# Reshaping a nanobody against a phage head closure protein

The target is a phage head closure protein from Listeria innocua.

Target sequence: MNKRLTFVEVKSSKDTISGQDILQNEDVFSCWYDEKQKYSDELSREVGTVLEYTKVIIIRQNQKFEIDSAWLVKMNSDLYEIEKINPAVDLDGFLLIYCRKKE

Starting nanobody (VHH): QVQLQESGGGSVQAGGSLRLSCVASGSISIVYVMDWYRQAPGKQRELVAGIFLGGSAYYGDFVKGRFTISRDNAKNTVYLQMDSLKPEDTAVYYCAALIELRSGPLGYYWGHGTQVTVSS

Structure prediction before any mutation:
Amino acid sequence: MNKRLTFVEVKSSKDTISGQDILQNEDVFSCWYDEKQKYSDELSREVGTVLEYTKVIIIRQNQKFEIDSAWLVKMNSDLYEIEKINPAVDLDGFLLIYCRKKE
Amino acid sequence: QVQLQESGGGSVQAGGSLRLSCVASGSISIVYVMDWYRQAPGKQRELVAGIFLGGSAYYGDFVKGRFTISRDNAKNTVYLQMDSLKPEDTAVYYCAALIELRSGPLGYYWGHGTQVTVSS
Repeated sequence: MNKRLTFVEVKSSKDTISGQDILQNEDVFSCWYDEKQKYSDELSREVGTVLEYTKVIIIRQNQKFEIDSAWLVKMNSDLYEIEKINPAVDLDGFLLIYCRKKE
Repeated sequence: QVQLQESGGGSVQAGGSLRLSCVASGSISIVYVMDWYRQAPGKQRELVAGIFLGGSAYYGDFVKGRFTISRDNAKNTVYLQMDSLKPEDTAVYYCAALIELRSGPLGYYWGHGTQVTVSS
């Protein structure tokens, strides 16, 4: 089963009829990903930090687009907020994205 | 330690086919991405194909549907089926992989390469 995610930008606009603010999701681009497992010592170090309860996603670095940490990530019909973006290794090529389900 | 070992290289006539294999072994926890690169004499190394643990594949533009990457996760093995080979495909083909070791961090590891030669 292929795992595909979509980066989403949330834009604010005003409803011309009601005058109320409207939040709209705009897809930016999509890519393939894997989910990295966290192990028990990693989980222990993350207790009480912003990384607690995050998923870690591996993507190939897209040379055309720099990932904006303000974007959301859509996976399996769920939306996630980005907490942190790190290189997966010392050399460019892959990114780790720490994300938390939006509720 | 991690070792990547390529096999299946050799010589074929133009229009022929070859199947490359690469097995990852060592103190491996997980092999996330497995890639094939190639390098011809006097040219820069270029990504041929890559495949995620979940099976999603990526190909370089020059492949144009002629090659197919696949993997056997139980054996930590990646394959490259190369069809409709051209003399321009002559190169050393390298396996590479994004691997998490049992002892710690992610790393990107390289094999020693296998020669592919396509005669006109």

The site combines hydrophobic strand residues (target W32, I58, I59 and F94) with the charged target R60 and a largely polar loop containing target D34, K36, Q37 and Y39. Numbering is sequential along each chain, and residues belong to the binder unless marked as the target's.

All structures and outcomes here are computed, and none comes from an assay. Each candidate is built on the best design so far, called the parent.

## Y32L, L98Y and L106V

In CDR1, Y32 rests against target K36 and I58 and hydrogen-bonds to the target's Q37 backbone. In CDR3, L98 meets target I58 and F94, and L106 meets target A88 and L96. How would these changes alter engagement?

They are predicted to weaken it. L32 keeps only target K36, V106 has no steady partner, and Y98 keeps the old contacts. New hydrogen bonds elsewhere apparently cannot make up for the shortened side chains.

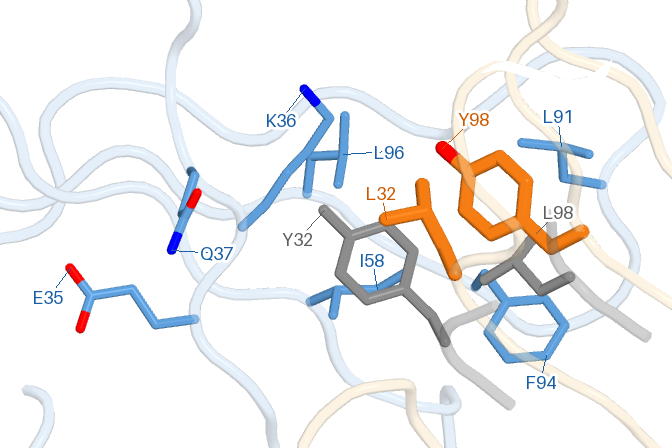
L98Y and Y32L near target K36, Q37, I58 and F94, with old side chains gray, new ones orange and target residues blue. Each close-up shows one of several predicted models, with close polar atoms joined by dashes; the text goes by what most predictions agree on, which may be fewer bonds.

## I30K and D35L

In CDR1, I30 lies against target Q37, and D35 forms a salt bridge with target R60. What do these replacements do to affinity?

Predicted affinity decreases. K30 only grazes target Q37, and L35 finds target F94 while L98 and Y108 lose it. That hydrophobic contact is probably a poor trade for a charge pair.

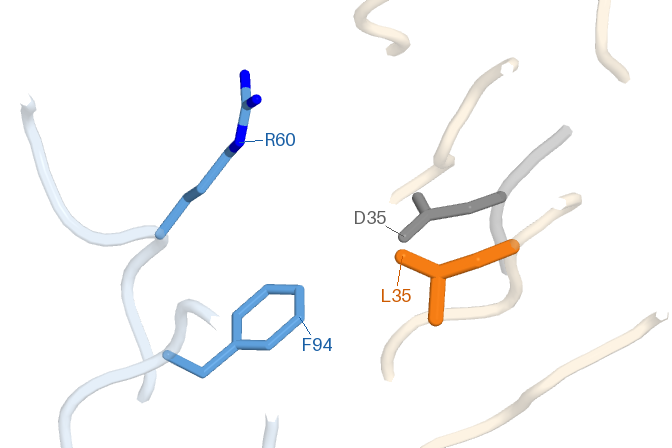
D35L beside target R60 and F94.

## I30T, V33W and F52I

I30 touches target Q37, V33 touches target F94, and CDR2's F52 spans target W32, Y33, D34 and I59. Does changing all three make a weaker binder?

No, the prediction is about equivalent, and the parent stays. T30 hydrogen-bonds to target Q37 and Y39, and W33 spreads across the hydrophobic strands. These gains may offset the smaller I52, which reaches only target K3 and D34.

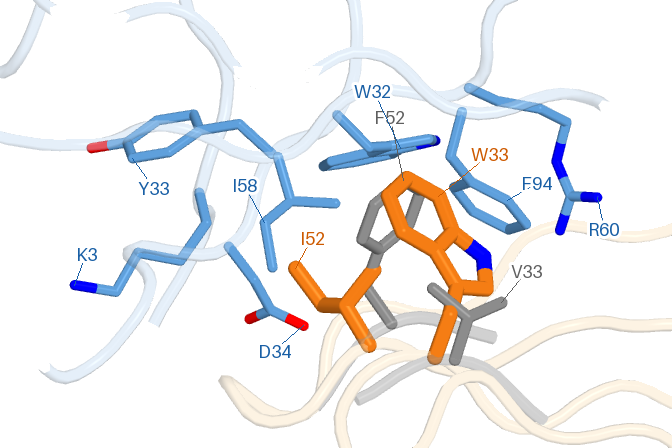
F52I and V33W among target W32, D34, I58 and F94.

## Y32T and L98Y

Y32 holds the target's Q37 backbone, while L98 covers target I58 and F94. Is binding impaired by this pair?

Yes, severely in the prediction, and no reliable bound arrangement emerges. Threonine is probably too short to do tyrosine's job, although the bulkier Y98 may contribute.

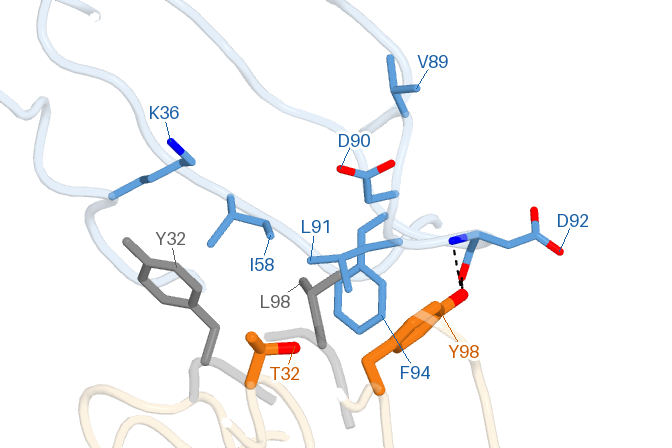
L98Y and Y32T near target K36, I58 and F94.

## Y32F, D35N and L53Y

Y32 bonds to target Q37, D35 pairs with target R60, and the backbone of CDR2's L53 bonds to target D34. Does this candidate retain less affinity than the parent?

Yes, it is predicted to retain far less, and its placement is uncertain. Removing both a hydroxyl and a negative charge could undo polar anchors even though those side chains keep similar shapes.

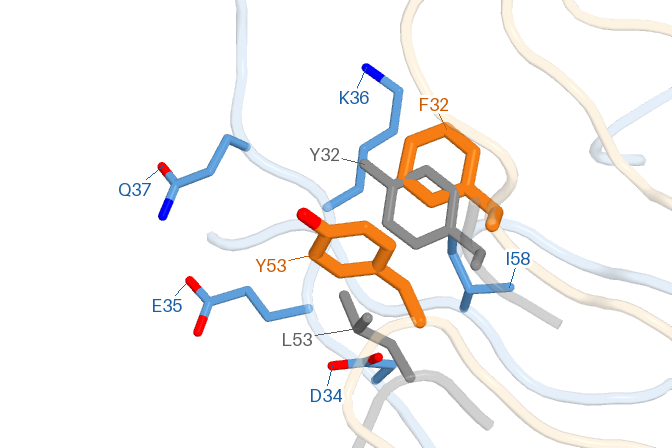
Y32F and L53Y beside target D34, K36 and Q37.

## V33I and S103G

V33 sits against target F94, while CDR3's S103 has no steady partner. How would these changes affect engagement?

Modelled engagement is essentially unchanged, so neither is kept. I33 still meets target F94 and G103 stays free, though F52 and L106 lose some packing. Position 33 seems to have room for a larger hydrophobic group.

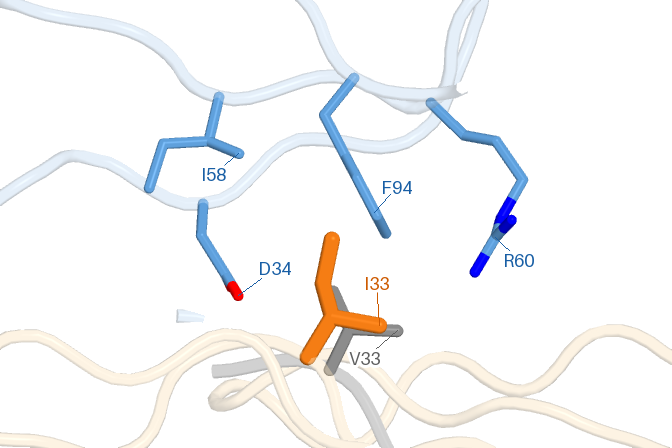
V33I near target I58, R60 and F94.

## F52Y, L53N and E100D

F52 covers the patch around target W32, and L53's backbone bonds to target D34. CDR3's E100 pairs with target K36 and leans on target Y39. What is the effect on affinity?

No clear effect is predicted, and the parent stays. Y52 keeps most of the packing, N53 the backbone bond and D100 the salt bridge, which likely explains the tolerance.

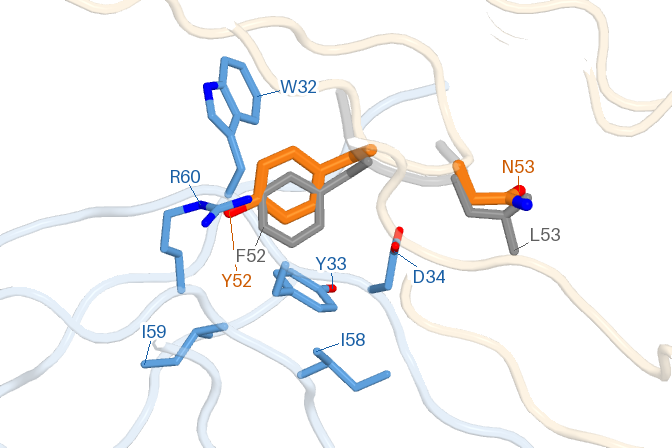
F52Y and L53N beside target W32, Y33 and D34.

## F52K, G54V and E100V

F52 lies against target W32 and Y33, nearby G54 brushes target M1, N2 and D34, and E100 pairs with target K36. Might this candidate be a weaker binder?

Yes, it is predicted to be much weaker, with no dependable placement. Putting a charge on an aromatic patch, adding bulk at a glycine and removing a salt bridge could each contribute.

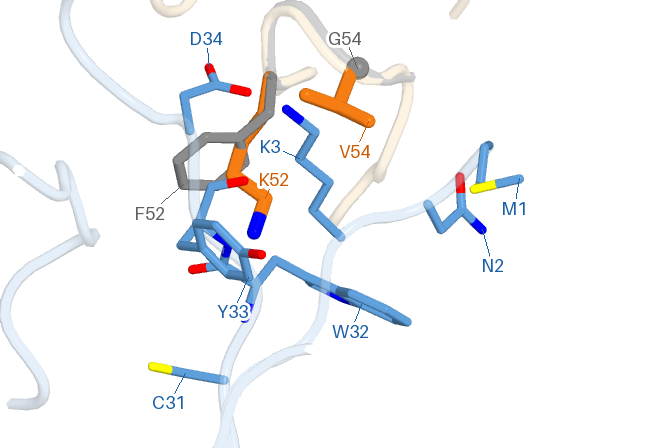
F52K and G54V laid onto the parent's pose, near target N2, W32 and D34.

## F52L and L98S

F52 contacts target W32 and its neighbours, and L98 contacts target I58 and F94. Does binding suffer when both shrink?

Yes, predicted binding suffers badly, leaving the complex uncertain. An aliphatic residue at 52 was tolerated alongside V33W, so suspicion falls partly on the small, polar S98, which would cover hydrophobic surface poorly.

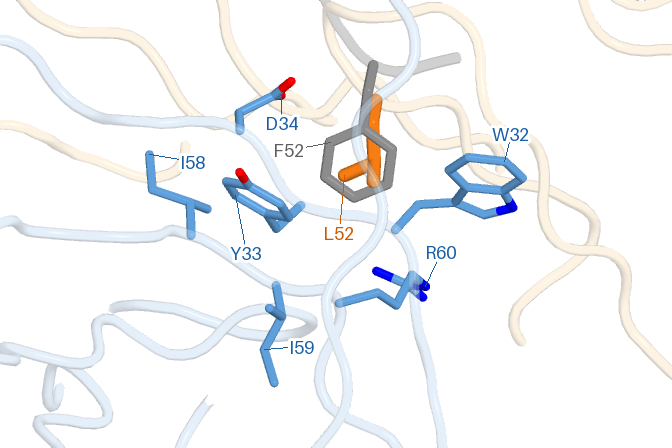
F52L near target W32, Y33, D34 and I59.

## D35R and Y108H

D35 pairs with target R60, and CDR3's Y108 rests on target F94. Does this candidate hold less affinity than the parent?

Yes, far less is expected, and it cannot be placed with confidence. R35 would face another positive charge in target R60, a plausible cause, though the histidine's share is unknown.

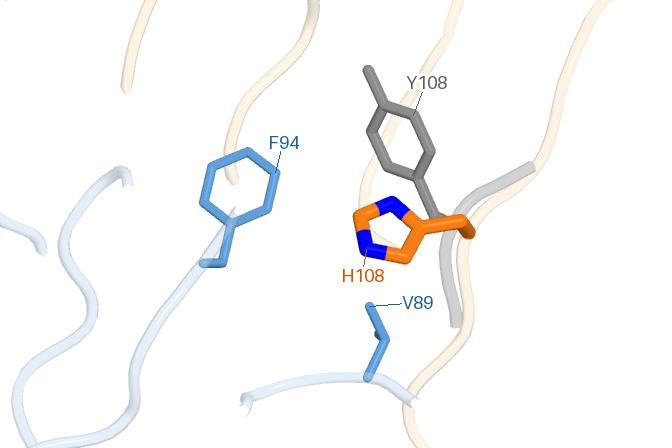
Y108H laid onto the parent's pose, beside target V89 and F94.

## Y32K and G54S

Y32 contacts target K36, Q37 and I58, while G54 skims the target's N-terminus. How would engagement respond to these changes?

It weakens sharply in the prediction, with no convincing bound structure. Lysine would replace an aromatic ring with a positive charge beside target K36, and serine may crowd the CDR2 turn.

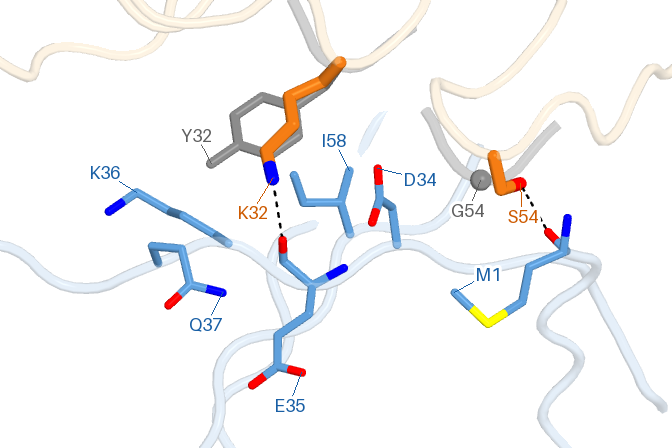
Y32K and G54S near target M1, D34, K36 and Q37.

## D35N, L53V and L106N

D35 pairs with target R60, L53's backbone bonds to target D34, and L106 touches target A88 and L96. What happens to affinity?

Computed affinity falls steeply, and the binding geometry is unresolved. Losing the charge at 35 is a recurring suspect, but the other changes could also matter.

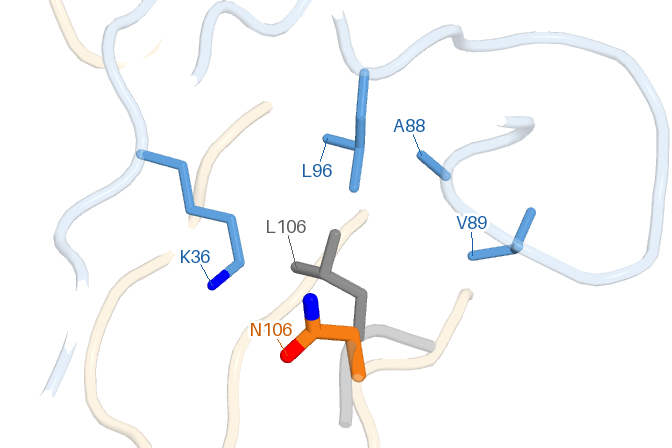
L106N laid onto the parent's pose, near target K36, A88 and L96.

## S56G and S103G

CDR2's S56 rests against target W32, while S103 makes no lasting contact. Do two glycines make this a weaker binder?

No, it is predicted to be stronger, and it becomes the parent. The glycines touch the target only lightly, but new hydrogen bonds join A57's backbone to target W32, Y58 to target R60 and E100 to target Y39. Trimming position 56 may let CDR2 settle closer. S103G brought no gain alongside V33I, which hints at S56G without isolating it.

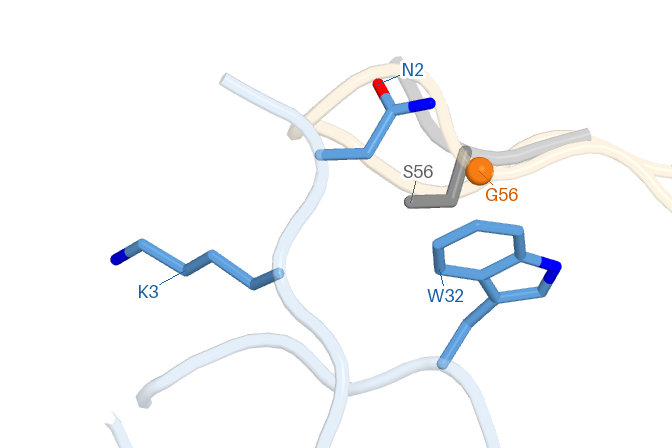
S56G beside target N2, K3 and W32.

## D35I, L53P and R102F

D35 still pairs with target R60, L53's backbone bonds to target D34, and CDR3's R102 has no steady partner. Is binding impaired by replacing them?

Yes, modelled binding is greatly impaired. I35 meets target F94 in place of the salt bridge, and F102 stays free. P53 touches target D34 without a hydrogen bond, consistent with proline's lack of a backbone NH. The recently gained bonds from Y58 and E100 also disappear, so lost polar contacts probably explain the drop.

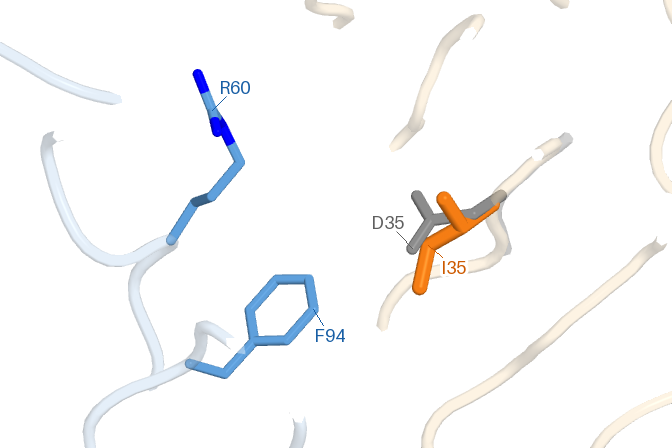
D35I beside target R60 and F94.

## L53R, E100Q and L106D

L53 holds target D34 through its backbone, E100 engages target K36 and Y39, and L106 now touches target K36 and A88. Does this candidate retain less affinity than the parent?

No, it is predicted to hold more, and all three changes carry forward. R53 forms a salt bridge with target D34, despite the positive target K3 nearby. D106 takes over the pairing with target K36, while Q100 bonds to the target's Q37 backbone. Together they seem to match the loop's charges better.

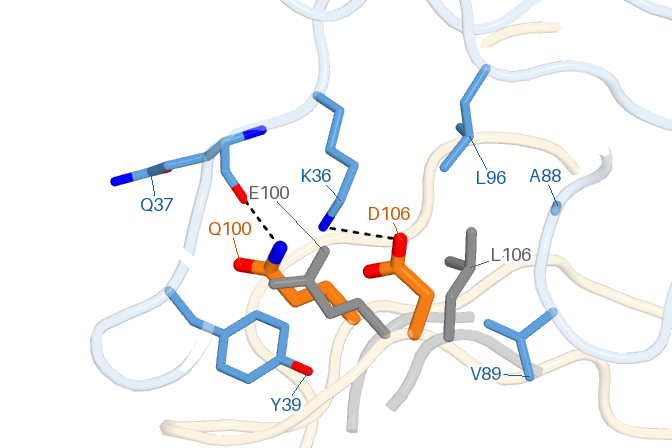
L106D and E100Q near target K36, Q37 and Y39.

## G55S, D106E and Y108L

CDR2's G55 grazes target N2, D106 pairs with target K36, and Y108 covers target L91 and F94. How would these changes shift engagement?

They leave predicted engagement about the same, and the parent stays. S55 has no steady contact, and L108 only brushes the tyrosine's partners. E106 approaches the negative target E42 but preserves the salt bridge, which may matter more than the lost packing.

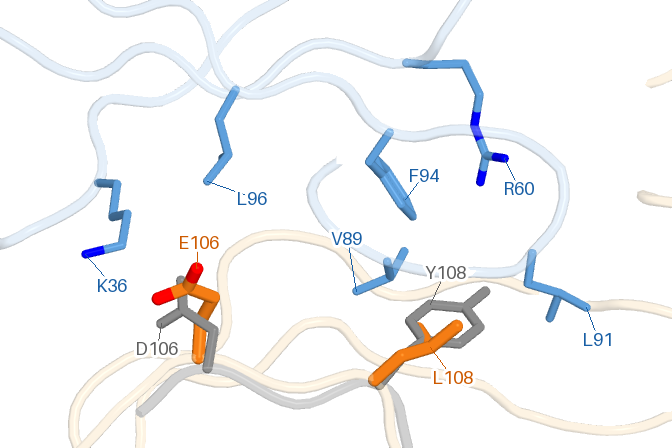
D106E and Y108L near target K36, L91 and F94.

## Y32F, G56M and Y58K

Y32 bonds to the target's Q37 backbone, G56 skims target N2 and W32, and CDR2's Y58 bonds to target R60. What effect do these changes have on affinity?

Predicted affinity decreases greatly. F32 keeps the packing but loses the hydrogen bond, M56 presses against target N2 and W32, and K58 brings a positive charge next to target R60. The missing hydroxyl and the repulsion are both plausible causes.

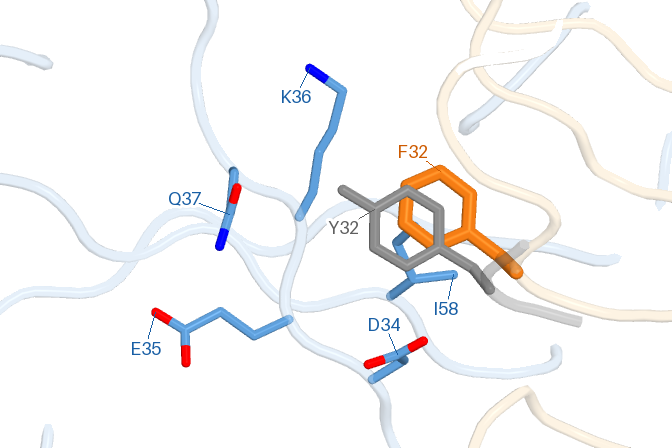
Y32F among target D34, K36, Q37 and I58.

## Y58H, I99V and R102L

Y58 lies against target R60 and hydrogen-bonds to it, while CDR3's I99 and R102 have no stable target contacts. Is this candidate a weaker binder?

No, the prediction is for stronger binding, and the changes are kept. H58 stays against target R60 without the hydrogen bond, and V99 and L102 remain unengaged. Q100 gains packing with target Y39, while Y37 loses a bond to target R60. These contacts do not clearly explain the gain.

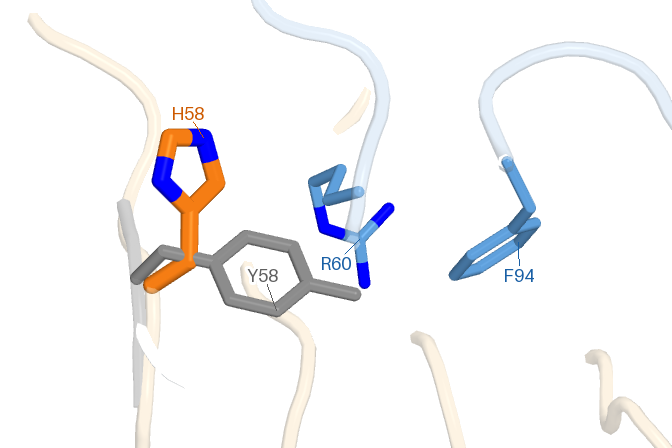
Y58H beside target R60 and F94.

## The resulting nanobody

That last candidate is the best overall, carrying L53R, S56G, Y58H, I99V, E100Q, R102L, S103G and L106D. It is predicted to bind far better than the starting design, and its interface is modelled with confidence.

Final sequence: QVQLQESGGGSVQAGGSLRLSCVASGSISIVYVMDWYRQAPGKQRELVAGIFRGGGAHYGDFVKGRFTISRDNAKNTVYLQMDSLKPEDTAVYYCAALVQLLGGPDGYYWGHGTQVTVSS

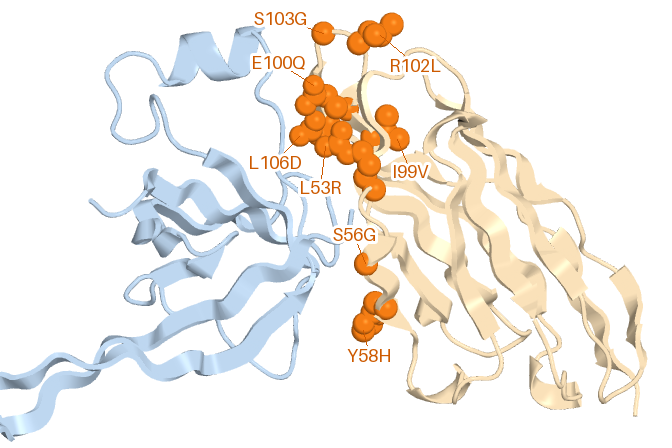
The whole final complex, with the target pale blue, the binder pale orange and side chains that differ from the start as orange spheres.

## What this target wants from a binder

The predictions favor tyrosine at 32, for its packing and its bond to the target's Q37 backbone, and aspartate at 35, opposite target R60. Every candidate that replaces either fares worse, although each also carries other changes.

They also favor hydrophobic cover for the strands: an aromatic residue at 52 over target W32, leucine at 98 against target I58 and F94, and a nonpolar residue at 33. Position 108 appears more forgiving. Glycine at 56 seems to help CDR2 approach, and in the final model the backbones of G54 and A57 bond to target N2 and W32.

Along the polar loop, the preferred combination is arginine at 53 for target D34, either acidic residue at 106 for target K36, and glutamine at 100 for the target's Q37 backbone. The predictions argue against positive charges facing target R60, lysine at 32 or 52, proline at 53, added bulk at 54 and a small polar residue at 98, with the caution that each was tried only alongside other changes.